User: The target is a jasmonate O-methyltransferase from lamiids, possibly just one domain of it, and the design is a 69-residue minibinder.

Target sequence: MYTKLRPRTVSIADLGCSSGTNAFGAVSGIMKAIDCVRKKLRLQSPEYNIYLNDLPGNDFNAIFGSWPQHLQDLKKEMGEGFDGECFCNGVPGSFYERLFPTNSLHFVHSSYSLMWLSQVPRGAEENKRNIYLAPNTPPCVVKAYYEQFERDFETFLKCRAKELVTGGAMVLTILGRISEDPCSREGCHIWELLGLALSDLVEQVFLK

Starting binder: GSVTITIFFIKDDDGKLKFPVKVKDDDDDDDVEYFDPENGTLVKDPPVATLNEEKLRRLLRFLRQFLFF

Backbone model:
């Protein structure tokens, strides 16, 4: 991706960055990958705009306080050829809304954040926003959470598609599971029948 | 077991997202498959497809199997 664009300024966003000790991990990994490629192509190091997004309640001051040392450590690790300026920015807001100008980002990353819904589904009394429901959750509640996830995922993609440059890339990571207890729950039998009845061939292959 | 689902998007010249979806079994690093939105199947070689409403619905149905029980 970087090799096709060759921008002088590379804008990288991490959505749902939190504030822990590894808050810079994703953006640093992307910068390292770009630096590896630009060295092989014998190109100058670009400047970097780093955007760290989370909800406004996130401890951005912890992030800002630790950035100068992190940048110093990164420069030592990368070596003398890594000489482009790096600019760190906090971006408070929901990633279910627009966060960046149109055609402004080269790389977007989000790990383990899309399981958090924009809102608790209407009619759900659990008052929680993540999609990992208890095993005995009524099917109507499970369906409400899935439909909210559908709307949120579509909204997320529409916003990011506007904000990515042409040729820009996005990497999303979601933790899921394979059914691990096929014989102990009555829902398991119904689930297997529904999987086999789905016209999508993936579910039939997945359920073997 | 658990799986890590990694979704890659690239914005094309028409402003549309292209994707492969990588599915990795966390218990087996060599068991990597990709969702093919044209056929709705898992394949060993990463396909490239342009996201539209139908392919988005297929992707969402695919994700349902891993996220919602």
């Amino acid at each position: 991706m970087y090799t096709k664009l060759r921008p002088r300024t590379v804008s990288i966003a991490d959505l749902g960055c939190s504030s822990g000790t590894n808050a810079f991990g994703a953006v640093s990994g992307i910068m390292k990958a770009i630096d590896c490629v630009r060295k092989k192509l014998r190109l100058q190091s670009p400047e970097y705009n780093i955007y760290l997004n989370d909800l406004p309640g996130n401890d951005f001051n912890a992030i800002f306080g630790s950035w100068p040392q992190h940048l110093q450590d990164l420069k030592k690790e990368m070596g003398e050829g890594f000489d482009g300026e790096c600019f760190c920015n906090g971006v408070p807001g929901s990633f279910y809304e627009r966060l960046f100008p149109t055609n402004s980002l080269h790389f977007v990353h989000s790990s383990y954040s899309l399981m958090w819904l924009s809102q608790v589904p209407r009619g759900a009394e659990e008052n929680k926003r993540n999609i990992y429901l208890a095993p005995n959750t009524p099917p109507c509640v499970v369906k409400a959470y899935y439909e909210q996830f559908e709307r949120d995922f579509e909204t997320f993609l529409k916003c990011r598609a506007k904000e990515l440059v042409t040729g820009g890339a996005m990497v999303l990571t979601i933790l899921g599971r394979i059914s691990e207890d096929p014989c102990s729950r009555e829902g398991c039998h119904i689930w297997e029948l529904l999987g086999l009845a789905l016209s999508d061939l993936v579910e039939q292959v997945f359920l073997k | 077991g658990s799986v890590t689902i990694t979704i890659f998007f690239i914005k094309d010249d028409d402003g549309k997202l292209k994707f492969p979806v990588k599915v990795k079994d966390d218990d087996d690093d060599d068991d990597v498959e990709y969702f093919d939105p044209e056929n709705g199947t898992l394949v060993k070689d990463p396909p490239v497809a342009t996201l539209n409403e139908e392919k988005l619905r297929r992707l969402l149905r695919f994700l349902r199997q891993f996220l919602f029980f």

Where does it sit?

Expert: Its first strand pairs with the target strand running from Gly167 to Arg177, while its helix lies against the target helix bearing Tyr146, Phe149 and Phe153. All structures and outcomes here are computed, not measured, with changes in binding reflecting how a prediction rates each mutant's interface.

User: What does histidine in place of the binder's Gly1 do?

Expert: It comes out level with the start in the prediction. Either residue in this loop hydrogen-bonds to the target's Ile178 through the backbone, which needs no particular side chain.

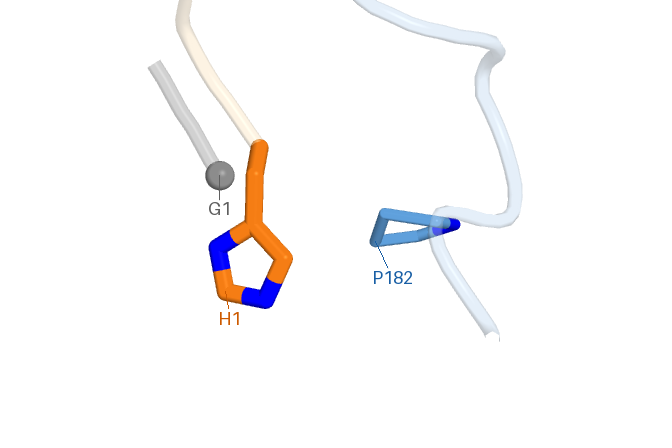
Histidine in place of Gly1 near the target's Pro182, with the old residue gray, the new one orange and the target blue. Each close-up shows one of several predicted models, with close polar atoms joined by dashes; the text follows the consensus of the predictions, so the two can differ.

User: And asparagine in place of Asp12, with valine in place of Lys18?

Expert: The prediction is about unchanged. Strand position 12 only grazes the target's Thr166, and 18, on the second strand, has no lasting contact before or after. The starting design stays.

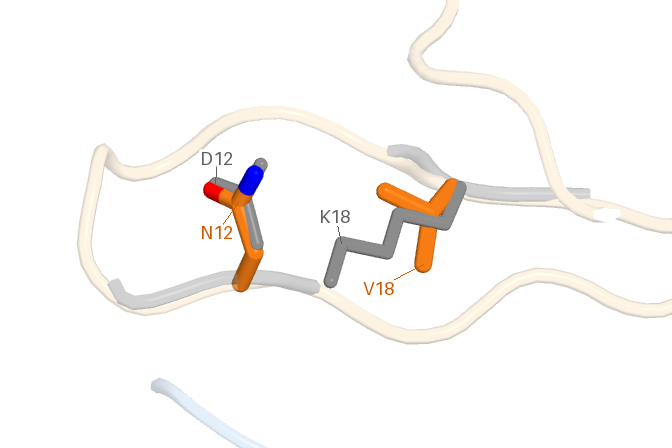
Asparagine in place of Asp12 and valine in place of Lys18, with no target residue close enough to draw.

User: What about aspartate in place of Phe9, plus methionine in place of Phe68?

Expert: That mutant comes out behind, with no reliably predicted placement. Phe9, on the first strand, rests against the target's Leu157, Met170 and Leu172, while Phe68, just past the helix, meets its Ile131, Val142, Tyr145, Tyr146 and Phe149. A charge probably suits the first greasy patch poorly, but either substitution could be responsible.

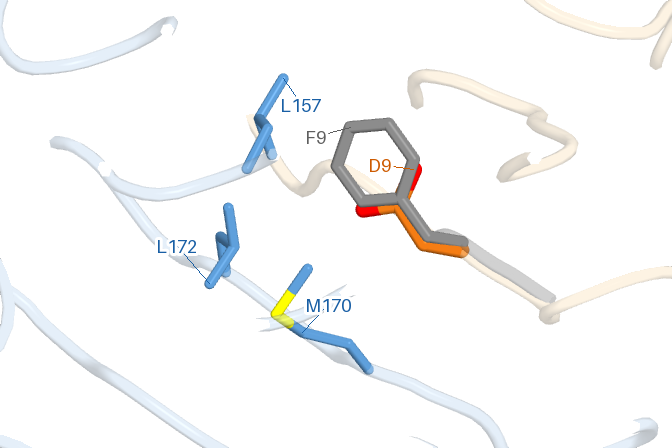
Aspartate in place of Phe9, laid onto the earlier pose beside the target's Leu157, Met170 and Leu172.

User: Leucine in place of Phe35, with tyrosine in place of Arg61?

Expert: Neither ahead nor behind in the prediction. The binder shifts, and Leu35 on its third strand gains a contact with the target's Leu194. Helix position 61 still only brushes the target's Tyr146.

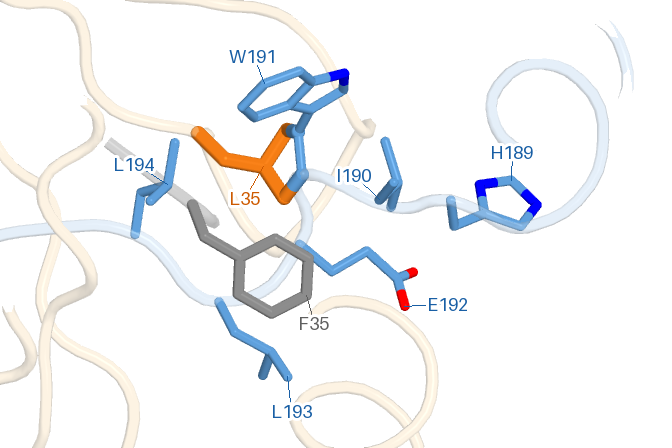
Leucine in place of Phe35 beside the target's His189 through Leu194.

User: How does leucine in place of Ile5 fare?

Expert: It comes out about even. The similar side chain preserves this strand position's backbone hydrogen bond to the target's Ile174, although the binder's Gly1 and Val3 lose their contacts with the target's Ile178.

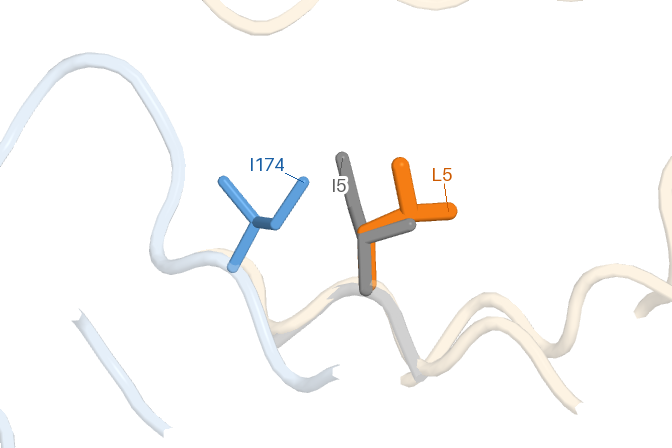
Leucine in place of Ile5 beside the target's Ile174.

User: And leucine in place of Lys11?

Expert: Predicted binding hardly moves. Leucine gives up lysine's hydrogen bonds to the target's Asn103, Ala161 and Leu164, but lies against the latter two and keeps the strand pairing with its Gly167 and Gly168. The charge appears dispensable.

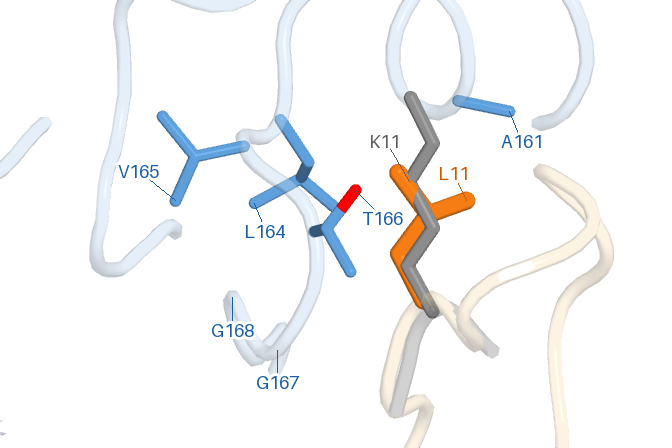
Leucine in place of Lys11 near the target's Ala161 and Leu164 through Gly168.

User: What happens with tyrosine in place of Phe66?

Expert: This comes out ahead in the prediction and becomes the best design so far. Both residues, near the helix's end, bond to the target's Arg177 through the backbone. The binder's Ser2 gains a contact with the target's Ser179 while others nearby disappear, so the contacts don't clearly explain the gain.

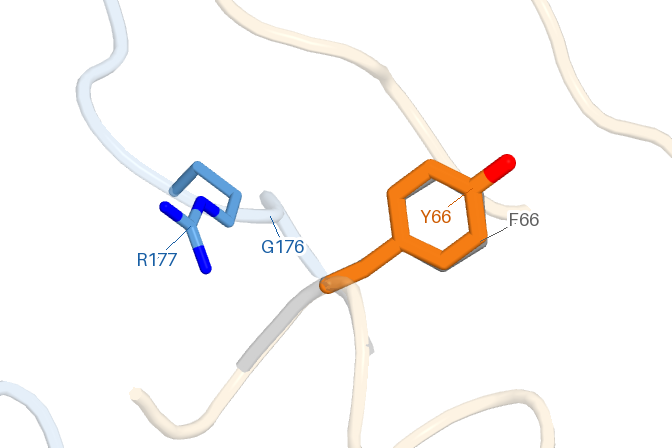
Tyrosine in place of Phe66 beside the target's Gly176 and Arg177.

User: On that design, valine in place of Arg64?

Expert: The prediction puts it behind. Valine still touches the target's Tyr146, but the binder's Leu60 loses its hydrogen bond to that residue. A short, branched side chain may cover the ring less well or suit the helix poorly.

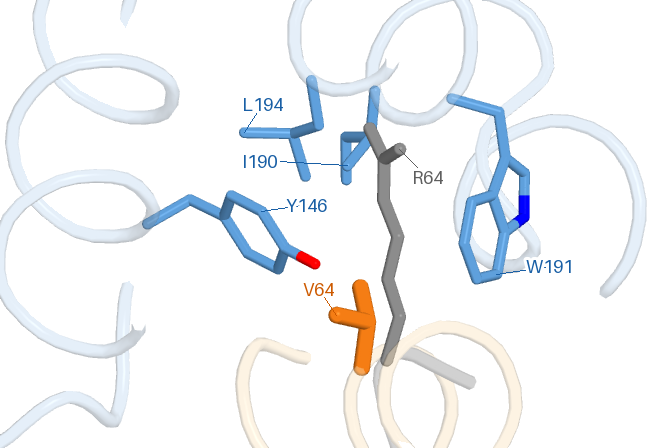
Valine in place of Arg64 with the target's Tyr146, Ile190, Trp191 and Leu194.

User: Glutamate in place of Leu17?

Expert: It comes out ahead and is carried forward with Tyr66. Leucine, on the second strand, rests on the target's Ala161, which glutamate merely skims. The binder's Gly1 and Val3 regain the target's Ile178, but they are far along the interface, and the reason for the predicted gain is unclear.

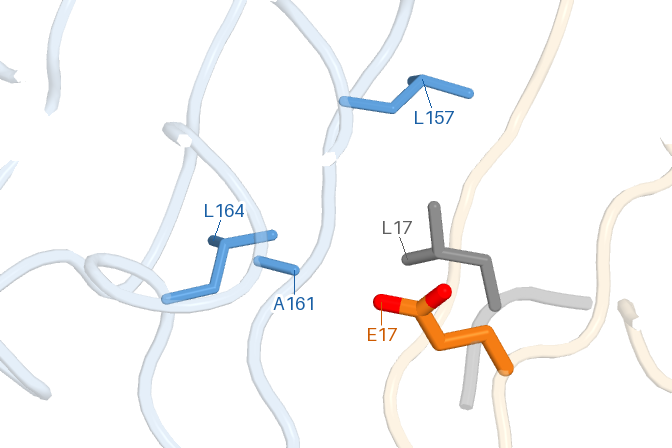
Glutamate in place of Leu17 near the target's Leu157, Ala161 and Leu164.

User: What of asparagine in place of Thr6, with glutamate in place of Ile10?

Expert: They come out far behind the best design so far in the prediction. Both lie on the first strand. Asn6 hydrogen-bonds to the target's Thr173, which threonine only grazes, while Glu10 loses isoleucine's contact with its Leu201, and the binder shifts. Asparagine favors strands less than threonine, which might disturb the pairing, but this mutant cannot separate the substitutions.

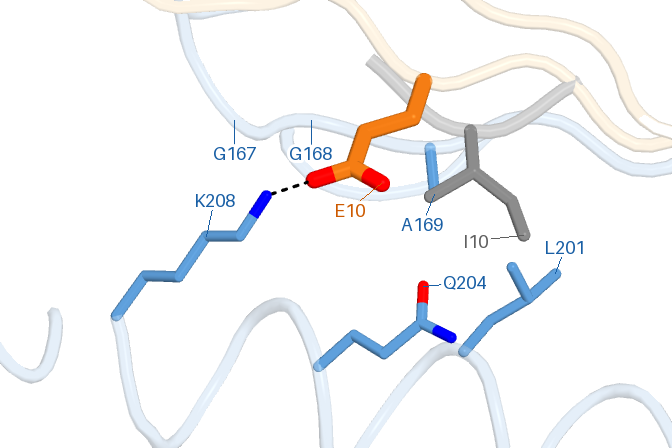
Glutamate in place of Ile10 near the target's Gly167, Ala169, Leu201 and Lys208.

User: Asparagine in place of Asp29, with tyrosine in place of Phe68?

Expert: Here the prediction falls far behind. Loop position 29 loses only a faint contact with the target's His189. Tyr68 keeps the target's Tyr146 and reaches its Val142, but loses its Ile131, Tyr145 and Phe149. The hydroxyl may fit that hydrophobic pocket badly, though it isn't tested alone.

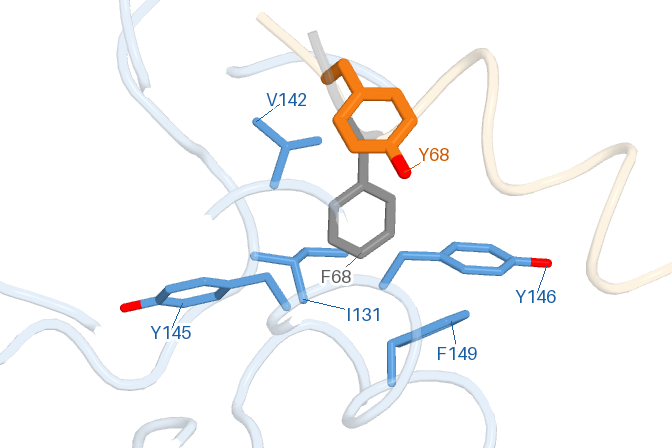
Tyrosine in place of Phe68 among the target's Ile131, Val142, Tyr145, Tyr146 and Phe149.

User: And arginine in place of Pro20, with proline in place of Asp29?

Expert: This pair comes out ahead in the prediction, making it the best design so far. Arg20 reaches from the second strand to the target's Gln204, where proline makes no lasting contact. Pro29 stays clear of the target and might stiffen its loop. Either could contribute.

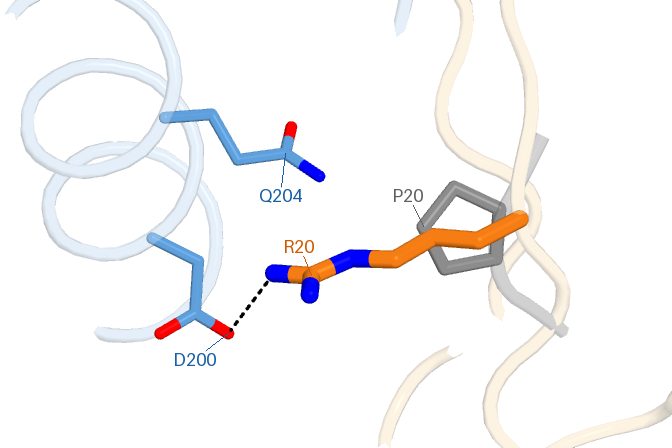
Arginine in place of Pro20 near the target's Asp200 and Gln204.

User: What about glutamate in place of Ile10 by itself?

Expert: It comes out level with the best design so far. Here both residues only skim the target's Gly167 to Ala169. That points to Asn6, or the combination, for the earlier predicted drop, although the surrounding design now differs.

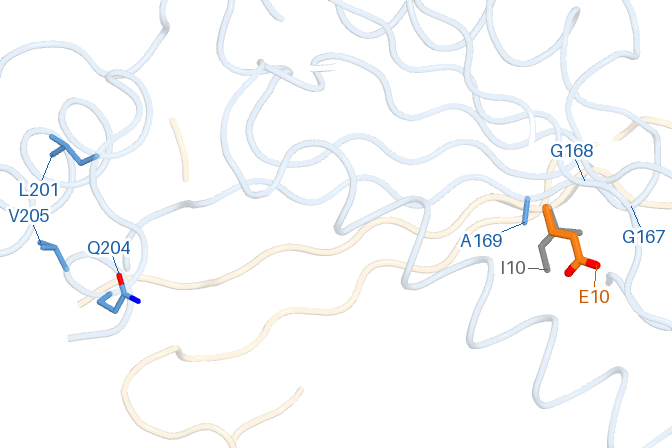
Glutamate in place of Ile10 near the target's Gly167, Ala169, Leu201 and Val205.

User: Methionine in place of Gly1, with tyrosine in place of Ile5?

Expert: The mutant lands behind in the prediction. Met1 loses the backbone bond to the target's Ile178, while Tyr5 keeps its own to the target's Ile174 and adds contact with its Gly176. Histidine at 1 and leucine at 5 are tolerated, so the ring may crowd the strand, but neither substitution is isolated.

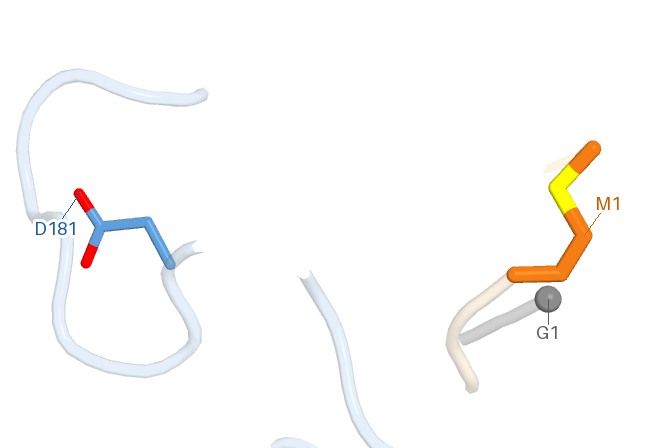
Methionine in place of Gly1 near the target's Asp181.

User: Methionine in place of Gln65, with glutamate in place of Leu67?

Expert: Predicted binding comes out far behind. At the helix's end, position 65 loses only a glancing contact with the target's Arg177. Glu67 forms a salt bridge with that arginine but gives up leucine's seat on the target's Ile131, Phe149 and Ile174, and the binder shifts. Losing that hydrophobic contact is the likelier cause.

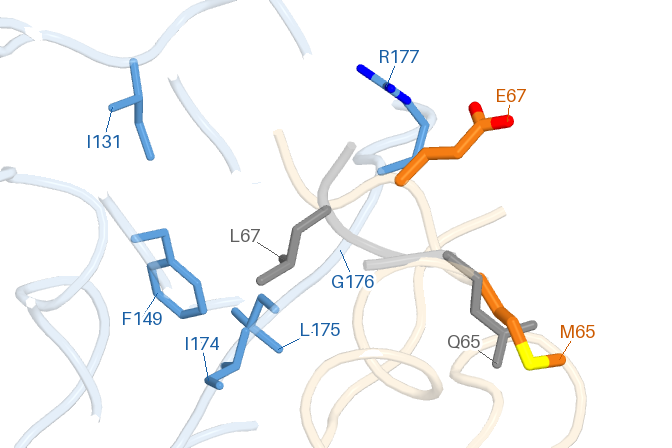
Glutamate in place of Leu67 and methionine in place of Gln65, with the target's Ile131, Phe149, Ile174 and Arg177.

User: Tyrosine in place of Phe8?

Expert: The prediction shows no real change. The ring on this strand keeps the target's Val171 and loses its Ala197 and Leu201, suggesting those outer contacts matter little.

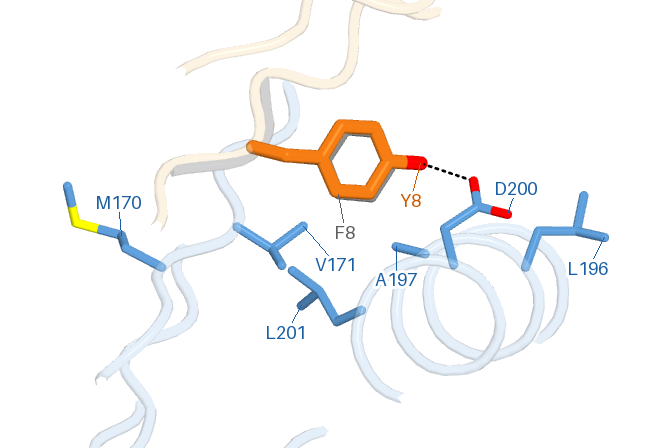
Tyrosine in place of Phe8 near the target's Val171, Ala197 and Leu201.

User: And glycine in place of Ser2?

Expert: It comes out even in the prediction. Serine only brushes the target's Leu175 to Arg177, and glycine its Ile178. The binder's Gly1 and Val3 let go of that isoleucine, so this end of the strand seems forgiving.

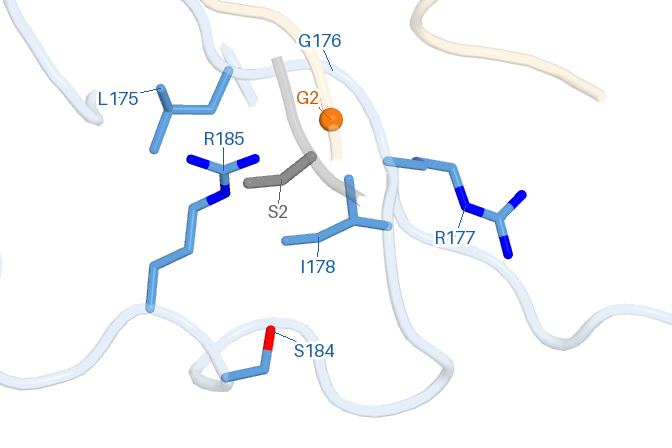
Glycine in place of Ser2 near the target's Leu175 through Ile178.

User: Which design is best overall, and what does this target want?

Expert: The one carrying Glu17, Arg20, Pro29 and Tyr66, which comes out far ahead of the start with a confidently predicted interface.

Its sequence: GSVTITIFFIKDDDGKEKFRVKVKDDDDPDDVEYFDPENGTLVKDPPVATLNEEKLRRLLRFLRQYLFF

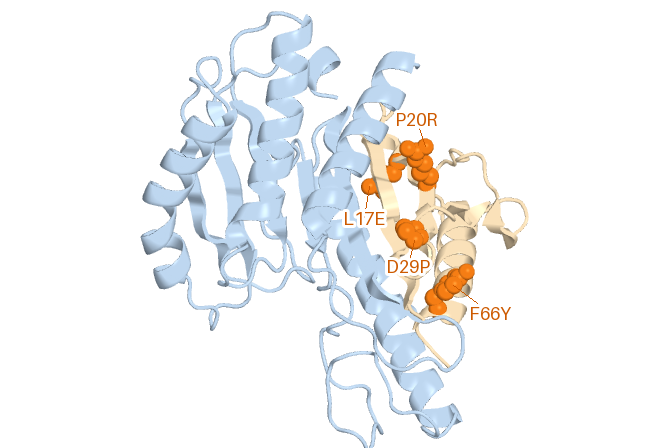
The final complex, with the target pale blue, the binder pale orange and the changed side chains as orange spheres.

The predictions favor a binder strand paired through its backbone with the target's Gly167 to Gly176, with Phe9 against the target's Leu157, Met170 and Leu172. Alongside it, the binder's hydrophobic Leu56, Leu59, Leu60, Leu63, Leu67 and Phe68 cover the patch around the target's Phe149 and Phe153, and the long Arg64 lies on its Tyr146.

At the edges, they favor tyrosine at binder position 66, glutamate at 17, and Arg20 together with Pro29, while tolerating the single substitutions tried at 1, 2, 8, 10 and 11. They argue against valine at 64 and, less certainly because these come in paired substitutions, against charge at 9 or 67, replacing Phe68, tyrosine at 5 and asparagine at 6.